Substitutions in a minibinder against dephospho-CoA kinase

The target is dephospho-CoA kinase from Bacteroidota.

Target sequence: MIVLGITGTLGAGKGTIVAYLKEQYHFKHYSVRAYLTAVIEARGLPVNRDSMVLVANELRAKYAPSFIVDELYEKAAKEGHPCIIESIRTPGEVESLRAKKSFRLLAVDAQAEIRYHRIVGRNSATDHVSYEEFIANEQREMNAVDPHKQNLSKCMEMADYHLDNSENLEHLYAQVETLIKKILP

Starting binder sequence: DEISEEQREALEDLIEIAEEVLFDDEDAFELLAEEAREVLESGSLEKFKKLRSLLGFYILRLEEEGEDSSEFKEHFAKLNKFIEEIKSR

Here is the predicted structure of the unmutated complex.
Amino acid sequence: MIVLGITGTLGAGKGTIVAYLKEQYHFKHYSVRAYLTAVIEARGLPVNRDSMVLVANELRAKYAPSFIVDELYEKAAKEGHPCIIESIRTPGEVESLRAKKSFRLLAVDAQAEIRYHRIVGRNSATDHVSYEEFIANEQREMNAVDPHKQNLSKCMEMADYHLDNSENLEHLYAQVETLIKKILP
Amino acid sequence: DEISEEQREALEDLIEIAEEVLFDDEDAFELLAEEAREVLESGSLEKFKKLRSLLGFYILRLEEEGEDSSEFKEHFAKLNKFIEEIKSR
């Protein structure tokens, strides 16, 4: 049994890799958000940011900062299927999962111009964020020592495997296939 | 320039939301909170536009990660309203 974590820059294609692994190799998909949603619903509370913070902080304080991803790992280990744990956000979570058997972290990145064009292809807030604004804001995070950017950079440095999604899907999938040969029996 | 009471309340609420820790101390959007504080100090159209741009960037990040962005989207709408009001002066 193998447990994959996936991290990467905005627009790099984490979802594409998850979908590929689920479809071609039947990986199970676990997420921190889905876990917290289930806990919140079981308590009869509405699901929103406030309840997410309340439950996450309660669990972290009662047990450990990495508790939620540790629980996802234990669920995956009990089921025994190859799986993906989504929403790993901090180096501490990576360290906890790495201390367990069979965990591997993937990092995916791509050129900023390519990442931006992928985001613009969605219907959401793309009309309100220009390429120049996207780059300026990404640079401000890098220069302002934004904690979110620091965590991402550190997690990507900790990754066992690095994938480049600056080209086409065929190129990305070839990298995934090479990786799968290394990690599956 | 002069911040209306409505603008002040919206900016203070955005700062609170941006500084709220979700999973670890490192989830806070410190840069967003800092930019919102600069708008409270100056109230200039340019600062409102910069804040809107940064907020839009964080909304895209939250959506890419599958996270709840609804409160930030509400503030994005308020910033658009304030910017249009300032432009009409």
């Amino acid at each position: 049994m193998i447990v994959l974590g996936i991290t990467g820059t905005l627009g790099a294609g984490k979802g594409t890799i998850v979908a590929y692994l689920k479809e071609q190799y039947h990986f199970k998909h676990y997420s921190v958000r889905a876990y917290l949603t289930a806990v919140i619903e079981a308590r009869g509370l509405p699901v929103n940011r406030d309840s997410m913070v309340l439950v996450a902080n309660e669990l972290r304080a009662k047990y450990a900062p990495s508790f939620i991803v540790d629980e996802l790992y234990e669920k995956a280990a009990k089921e025994g299927h190859p799986c993906i744990i989504e929403s790993i956000r901090t180096p501490g979570e990576v360290e906890s999962l790495r201390a367990k058997k069979s965990f591997r972290l993937l990092a995916v990145d791509a050129q900023a111009e390519i990442r931006y064009h992928r985001i613009v292809g969605r219907n959401s807030a793309t009309d309100h964020v220009s390429y120049e604004e996207f780059i300026a804001n990404e640079q401000r995070e890098m220069n302002a020592v934004d904690p979110h950017k620091q965590n991402l950079s550190k997690c990507m440095e900790m990754a066992d495997y690095h994938l480049d999604n600056s080209e086409n899907l065929e190129h990305l999938y070839a990298q995934v296939e090479t990786l799968i040969k290394k990690i599956l029996p | 320039d002069e911040i209306s009471e409505e603008q002040r309340e919206a900016l203070e609420d955005l700062i609170e939301i941006a500084e709220e820790v979700l999973f670890d101390d490192e989830d806070a959007f410190e840069l967003l909170a800092e930019e919102a504080r600069e708008v409270l100090e100056s109230g200039s159209l340019e600062k409102f536009k910069k804040l809107r741009s940064l907020l839009g960037f964080y909304i895209l990040r939250l959506e890419e990660e599958g996270e709840d962005s609804s409160e930030f989207k509400e503030h994005f709408a308020k910033l658009n309203k304030f910017i249009e009001e300032i432009k009409s002066r």

All structures and effects described here come from a computational model and, however plausible, have not been checked by experiment.

Step 1. L22E+E71G+F72Y. Binder loop residue Leu22 packs against target Met52 and Val53. In helix 4, Glu71 lies near the like-charged target Asp50, and Phe72 grazes target Arg49. Predicted affinity is lower, and the starting design is kept. The variant cannot be placed reliably; putting a charge against a hydrophobic patch may contribute.

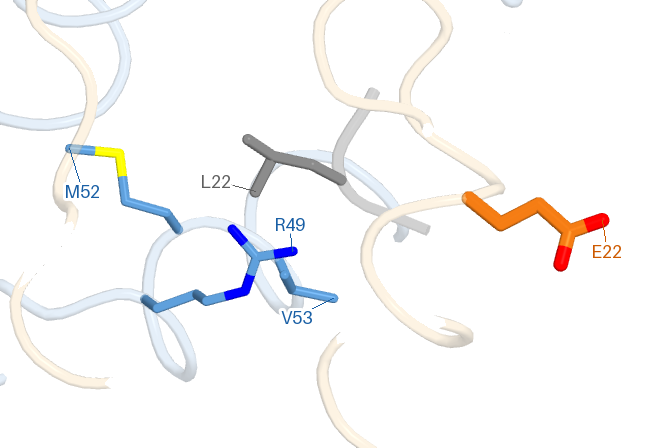
L22E near target Arg49, Met52 and Val53, superposed on the earlier pose, with the old side chain gray, the new one orange and target residues blue. Each close-up shows one of several predicted models, with close polar atoms joined by dashes; a bond that most other predictions lack is treated as absent in the text.

Step 2. D27E+E65R+G66W. Binder Asp27 (helix 2) has no steady contact, while Glu65 (helix 3) and loop residue Gly66 only brush target Arg89 and Arg33, respectively. Predicted affinity is essentially unchanged, and the substitutions are dropped. Glu27 reaches target His148 and Lys149, but Arg65 remains marginal and Trp66 finds no partner, suggesting that these positions matter little in this pose.

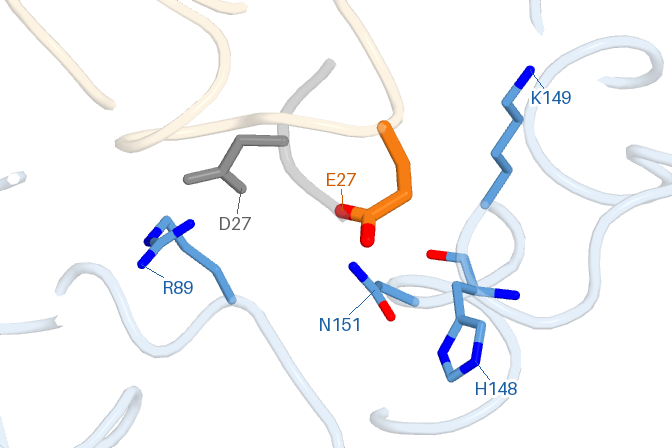
D27E with target Arg89, His148, Lys149 and Asn151.

Step 3. I17L+E26V+E35T. Binder Ile17 (helix 1) grazes target Arg49. In helix 2, Glu26 has no steady partner and Glu35 forms a salt bridge with target Arg140. The variant is predicted to bind about as tightly as the starting design, which stays. Leu17 and Val26 add no contacts and Thr35 gives up the salt bridge, which therefore seems dispensable here.

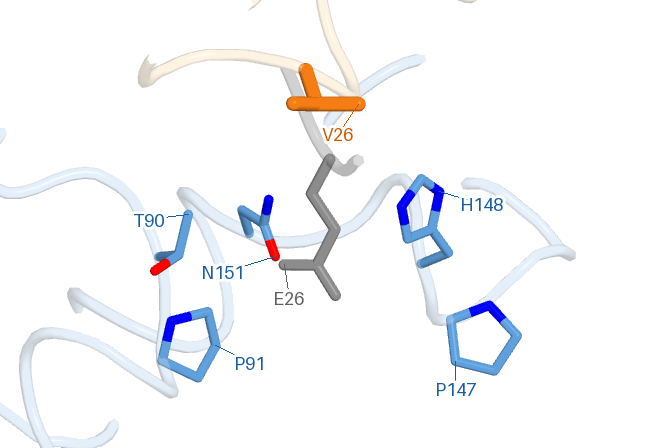
E26V with target Thr90, Pro91, Pro147, His148 and Asn151.

Step 4. I17E+E35Q+S53H+E71Q. Binder Ile17, Glu35 and Glu71 lie by target Arg49, Arg140 and Asp50, respectively. Ser53 (helix 3) packs against target Glu133 and hydrogen-bonds to Asn137 through side chain and backbone. By the model, this variant is less likely to bind, and it is set aside. No dependable pose emerges. Histidine may be too large for the serine's place, although its effect is not isolated.

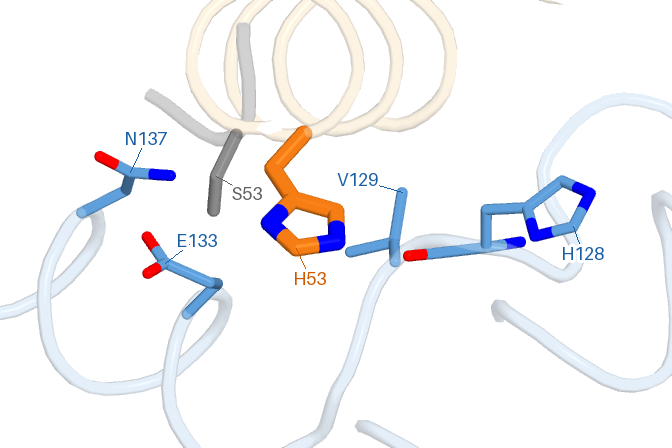
S53H with target His128, Val129, Glu133 and Asn137.

Step 5. L31I+E38K+F76Y+I86L. Binder Leu31 (helix 2) rests on target Arg140, and Phe76 (helix 4) on target His128; Glu38 and Ile86 make no lasting contact. The model predicts weaker binding, so the starting design remains. The variant's placement is uncertain, and the contacts do not reveal which substitution is responsible.

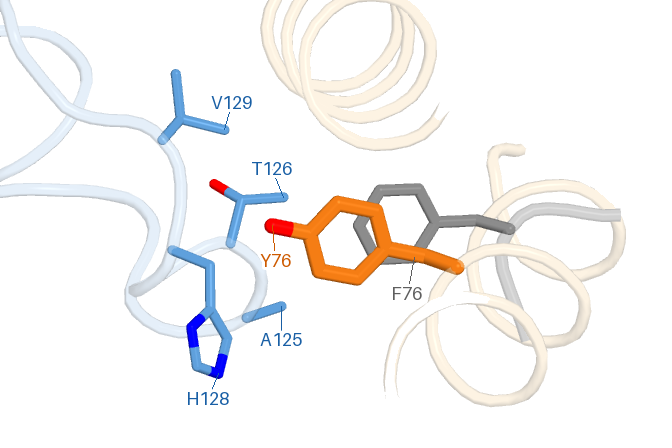
F76Y with target Ala125, Thr126, His128 and Val129.

Step 6. L60M. Binder Leu60, in helix 3, packs against target Ile119. Predicted affinity is much higher, and this becomes the best design so far. Met60 keeps Ile119 and also reaches target Thr126 and Val129, while binder Glu34 gains a salt bridge to target Lys149. The longer, flexible side chain probably fills this largely nonpolar pocket better than branched leucine does.

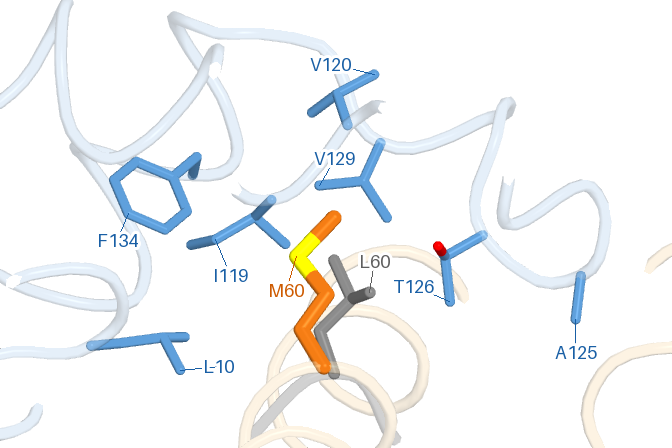
L60M with target Leu10, Ile119, Thr126, Val129 and Phe134.

Step 7. E35Y+F57H+R61H+E64L. Binder Glu35 pairs with target Arg140. In helix 3, Phe57 packs against target Leu10, Phe134, Asn137 and Glu138. Binder Arg61 and Glu64 also touch Leu10, with Arg61 bridging to target Glu141, and Glu64 to target Lys14 and the Gly11 backbone. The variant is far less likely to bind, by the model, and is discarded. It has no reliable pose, plausibly because aromatic packing and charge pairing are disrupted together.

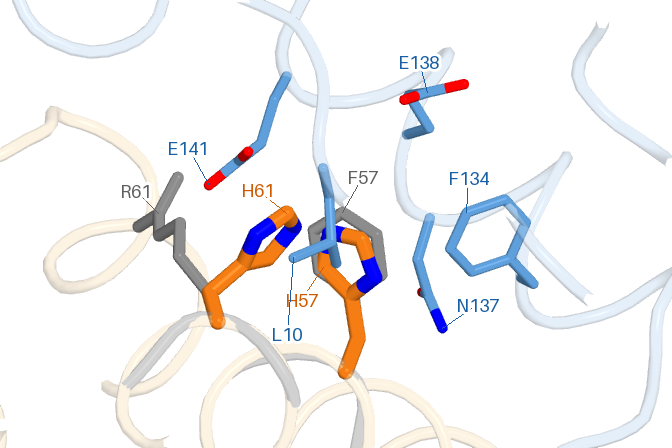
F57H and R61H with target Leu10, Phe134, Asn137, Glu138 and Glu141, superposed on the earlier pose.

Step 8. I17D+E30N+M60H+E63L. Binder Ile17 and Glu30 skim target Arg49 and Lys149, respectively. Met60 occupies its pocket, and Glu63 (helix 3) hydrogen-bonds to target Asn123. Predicted affinity is much lower, and the step 6 design stands. Asp17 gains a salt bridge to Arg49, but Asn30 makes no contact and Leu63 merely packs against Asn123. His60 hydrogen-bonds to target Thr126 yet loses Val129; a rigid, polar ring may suit the pocket poorly.

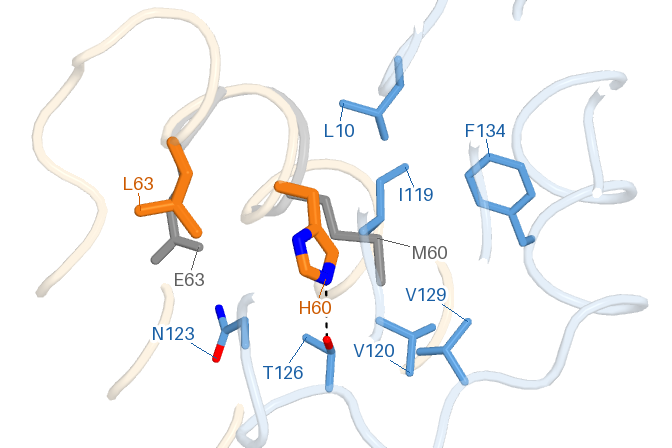
M60H and E63L with target Leu10, Ile119, Asn123, Thr126 and Val129.

Step 9. L22I+D27V+E35D+F76Y. Binder Leu22 now lacks a steady contact, Asp27 brushes target Asn151, Glu35 pairs with target Arg140, and Phe76 lies on target Thr126 and His128. The variant is predicted to bind more tightly, and all four substitutions are carried forward. Ile22 grazes target Asn57 and Arg60, Val27 packs against target Lys149, and Asp35 retains the salt bridge. Tyr76 hydrogen-bonds to the His128 backbone. Its hydroxyl may help, but the same substitution was part of the weaker prediction in step 5, so its share is uncertain.

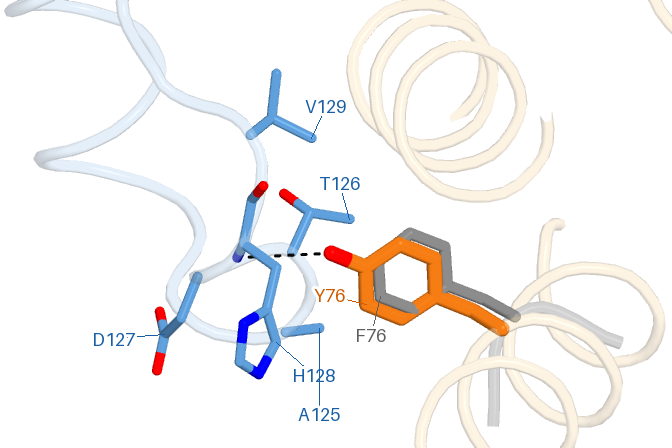
F76Y with target Ala125, Thr126, Asp127, His128 and Val129.

Step 10. L54K+F57Y+E64D. In binder helix 3, Leu54 touches target Asn137, and Phe57 sits among target Leu10, Phe134, Asn137 and Glu138. Glu64 contacts target Leu10 and the Gly11 backbone and pairs with Lys14 and Arg122. Predicted affinity is higher, making this the best design so far. Lys54 forms a salt bridge with target Glu141, which Tyr57 also reaches while preserving the ring's packing. Asp64 loses only Lys14, and binder Asp25 gains a salt bridge to target Arg89. Better matching of the acidic surface around Glu141 is a likely, though not isolated, cause.

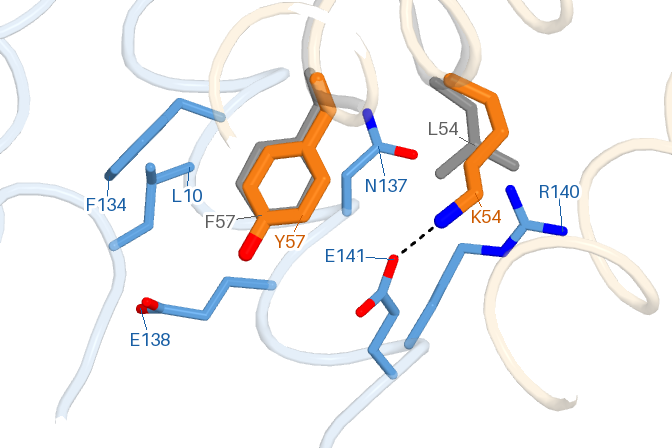
F57Y and L54K with target Leu10, Phe134, Asn137, Glu138 and Glu141.

Step 11. F23M+Y57W+R61M+E63A. Binder loop residue Phe23 packs against target Asn57, Arg60 and Ala61, with a backbone hydrogen bond to Gln150. Binder Tyr57 lies against target Leu10 and Phe134, Arg61 pairs with target Glu141, and Glu63 bonds to target Asn123. Binding is predicted to be much weaker, and the variant is dropped. Trp57 keeps the tyrosine's partners, but Met23 retains only Arg60, Met61 only Leu10, and Ala63 scarcely reaches Asn123. These losses probably outweigh the preserved aromatic packing.

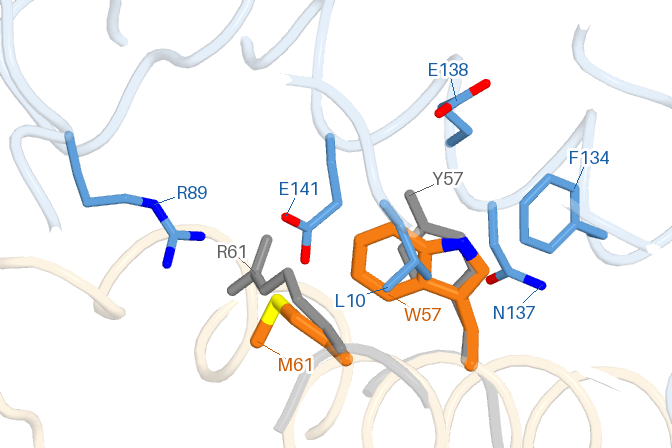
Y57W and R61M with target Leu10, Arg89, Phe134, Asn137 and Glu141.

Step 12. E26I+E30L+E65Y. Binder Glu26 and Glu30 now both lie against target Lys149, Glu30 forming a salt bridge, and Glu65 pairs with target Arg89. By the model, the variant is much less likely to bind; the step 10 design stays. Ile26 and Leu30 lose contact, while Tyr65 packs against Arg89 and hydrogen-bonds to target His148. Positions 26 and 65 tolerated change in steps 2 and 3, but these acids may matter now that they engage basic residues.

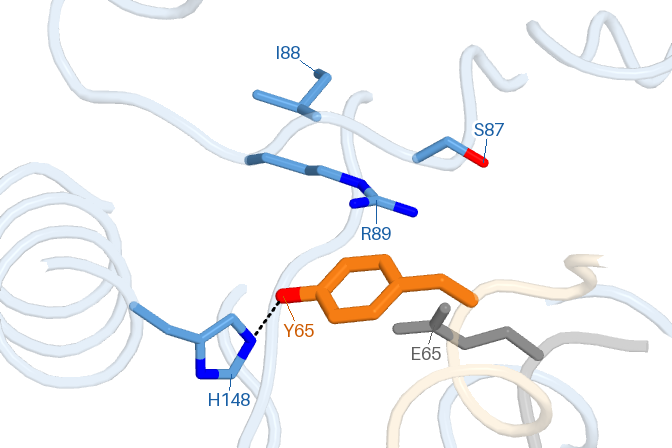
E65Y with target Ser87, Ile88, Arg89 and His148.

Step 13. F23H+D25E+D64Y+E67D. Binder Phe23 rests on target Asn57, Arg60 and Ala61, and its loop neighbor Asp25 contacts target Arg89 and Gln150. Binder Asp64 bonds to target Gly11 and Arg122, and loop residue Glu67 pairs with target Arg33. Predicted affinity is lower, so none is retained. Asp67 keeps its salt bridge, but His23 makes only glancing contact and Glu25 none. Tyr64 packs against target Leu10, Gly11, Ile119 and Arg122, which apparently fails to compensate for the lost polar bonds and loop contacts.

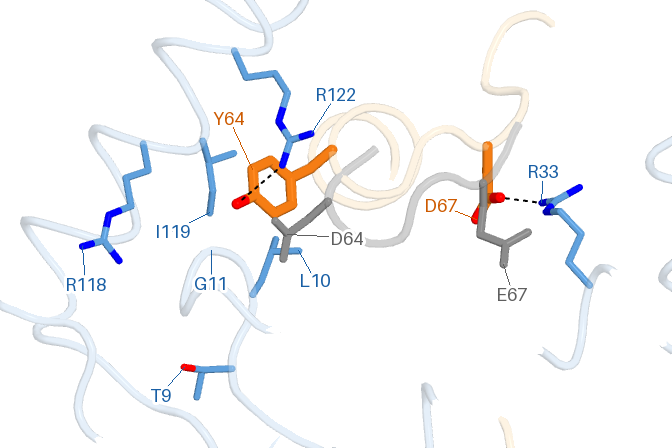
D64Y and E67D with target Leu10, Gly11, Arg33, Ile119 and Arg122.

Step 14. I17M+V21A+D25H+Y57L. Binder Ile17 and Val21 graze target Arg49, and Val21 also target Asn57. Binder Asp25 pairs with target Arg89, and Tyr57 spans target Leu10 to Glu141. The model predicts far weaker binding, leaving the best design so far in place. Met17 gains contact with Arg49 and Ala21 stays marginal, while His25 loses the salt bridge. Leu57 touches target Val129, Phe134 and Asn137 but not Leu10, Glu138 or Glu141, suggesting that it cannot cover the ring's surface.

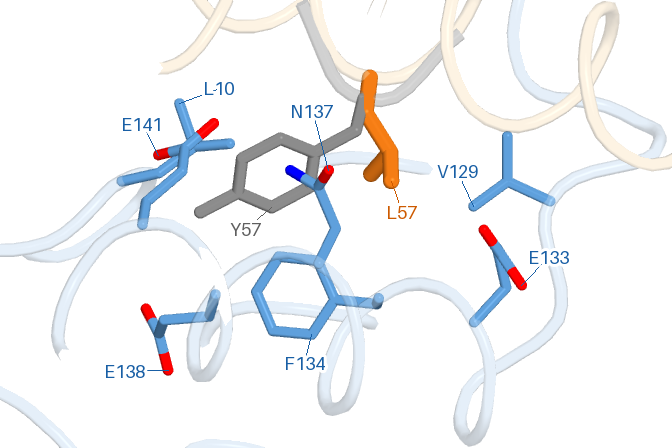
Y57L with target Leu10, Val129, Phe134, Asn137, Glu138 and Glu141.

Step 15. R52L+S53F+Y57T. In binder helix 3, Arg52 packs against target His128, Ser53 hydrogen-bonds to target Asn137, and Tyr57 lies between target Leu10 and Phe134. Predicted affinity falls sharply, and the variant is rejected. The binder shifts: Leu52 loses contact, Phe53 lies against target Val120, His128 and Val129, and Thr57 only skims target Leu10 and Ile119. Swapping small for large and large for small probably unseats the helix.

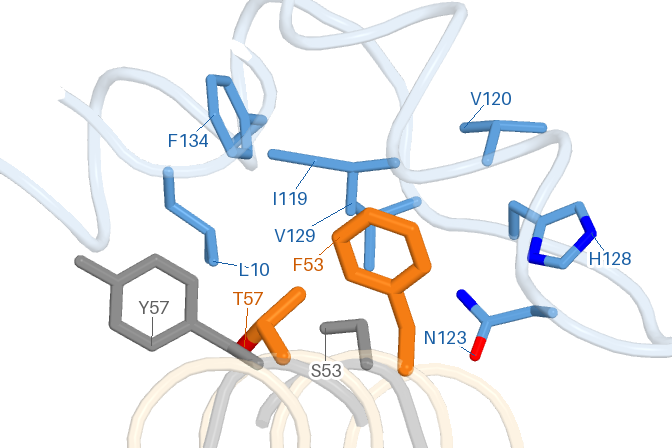
S53F and Y57T with target Leu10, Ile119, Val120, His128 and Val129, the earlier binder superposed on the new pose.

Step 16. E20D+L31P+E34D+K49R. Binder Glu20 (helix 1) lies near target Asp50 and makes a backbone hydrogen bond to target Asn57. Binder Leu31 packs against target Arg140 and Glu141, while Glu34 and Lys49 brush target Arg140 and Glu133, respectively. This variant is predicted to bind much more weakly and is not kept. Asp20 loses the hydrogen bond but remains near the like charge, and the other new residues make no steady contact. Proline, which lacks a backbone NH, may also distort helix 2.

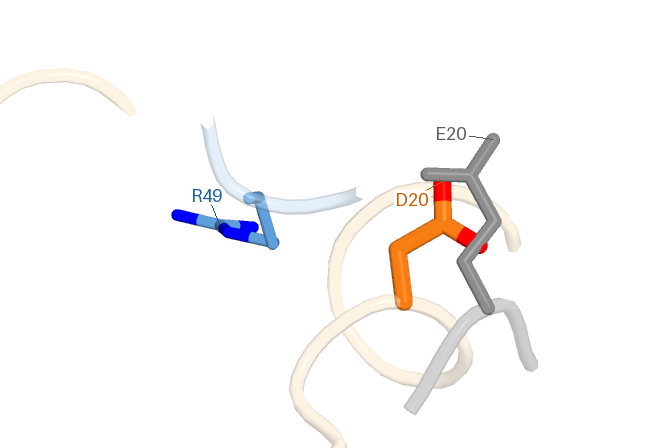
E20D with target Arg49, the earlier binder superposed on the new pose.

Step 17. R52Y. Binder Arg52 packs against target His128. Predicted affinity is much lower, and the substitution is discarded. Tyr52 hardly reaches His128, and distant contacts change, with binder Glu20 and Asp25 losing their backbone hydrogen bonds. Arginine's reach or charge may help seat the binder, consistent with Leu52 in step 15, but the local contacts do not fully explain so large an effect.

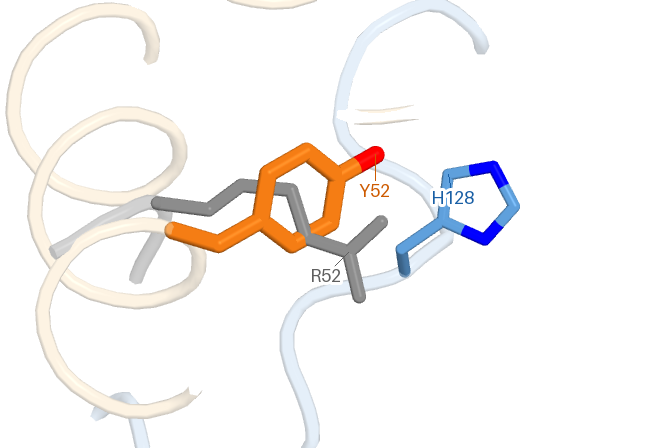
R52Y with target His128.

The best design overall is that of step 10, carrying L22I+D27V+E35D+L54K+F57Y+L60M+E64D+F76Y. It has a confidently modelled interface and is predicted to bind much more tightly than the starting design.

Final binder sequence: DEISEEQREALEDLIEIAEEVIFDDEVAFELLAEDAREVLESGSLEKFKKLRSKLGYYIMRLEDEGEDSSEFKEHYAKLNKFIEEIKSR

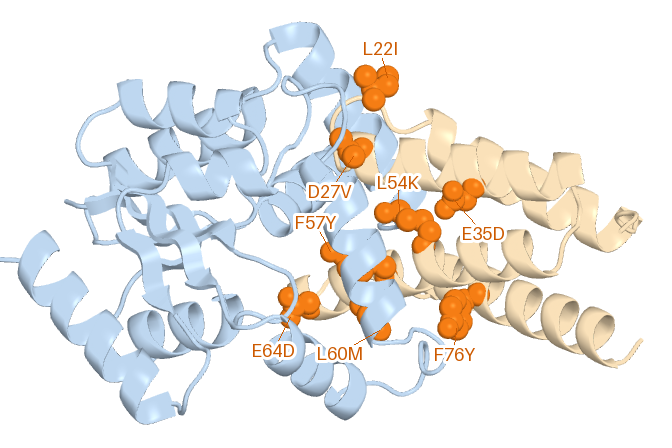
The final complex, with the target pale blue, the binder pale orange and side chains that differ from the start as orange spheres.

The predictions favor an interface centered on binder helix 3. The clearest preferences, each tested alone, are methionine over leucine at position 60, against target Ile119, Thr126, Val129 and Phe134, and arginine over tyrosine at 52, against target His128. Combined substitutions suggest a phenylalanine or tyrosine ring at 57 against target Leu10 and Phe134, a small hydrogen-bonding residue at 53 for target Asn137, and basic residues at 54 and 61 for target Glu141. They also point to a hydrogen-bonding partner at 63 for target Asn123 and an acid at 64 for target Arg122 and the Gly11 backbone.

Around this core, the model favors keeping binder Phe23 against target Arg60, Leu31 against target Arg140 and Tyr76 by the target His128 backbone, with acids at 25 and 65 facing target Arg89 and at 30 facing target Lys149. The predictions argue against bulk at 53, small or nonaromatic residues at 57, histidine at 60, proline in helix 2 and trading established salt bridges for nonpolar packing, although each of these was tested only alongside other substitutions.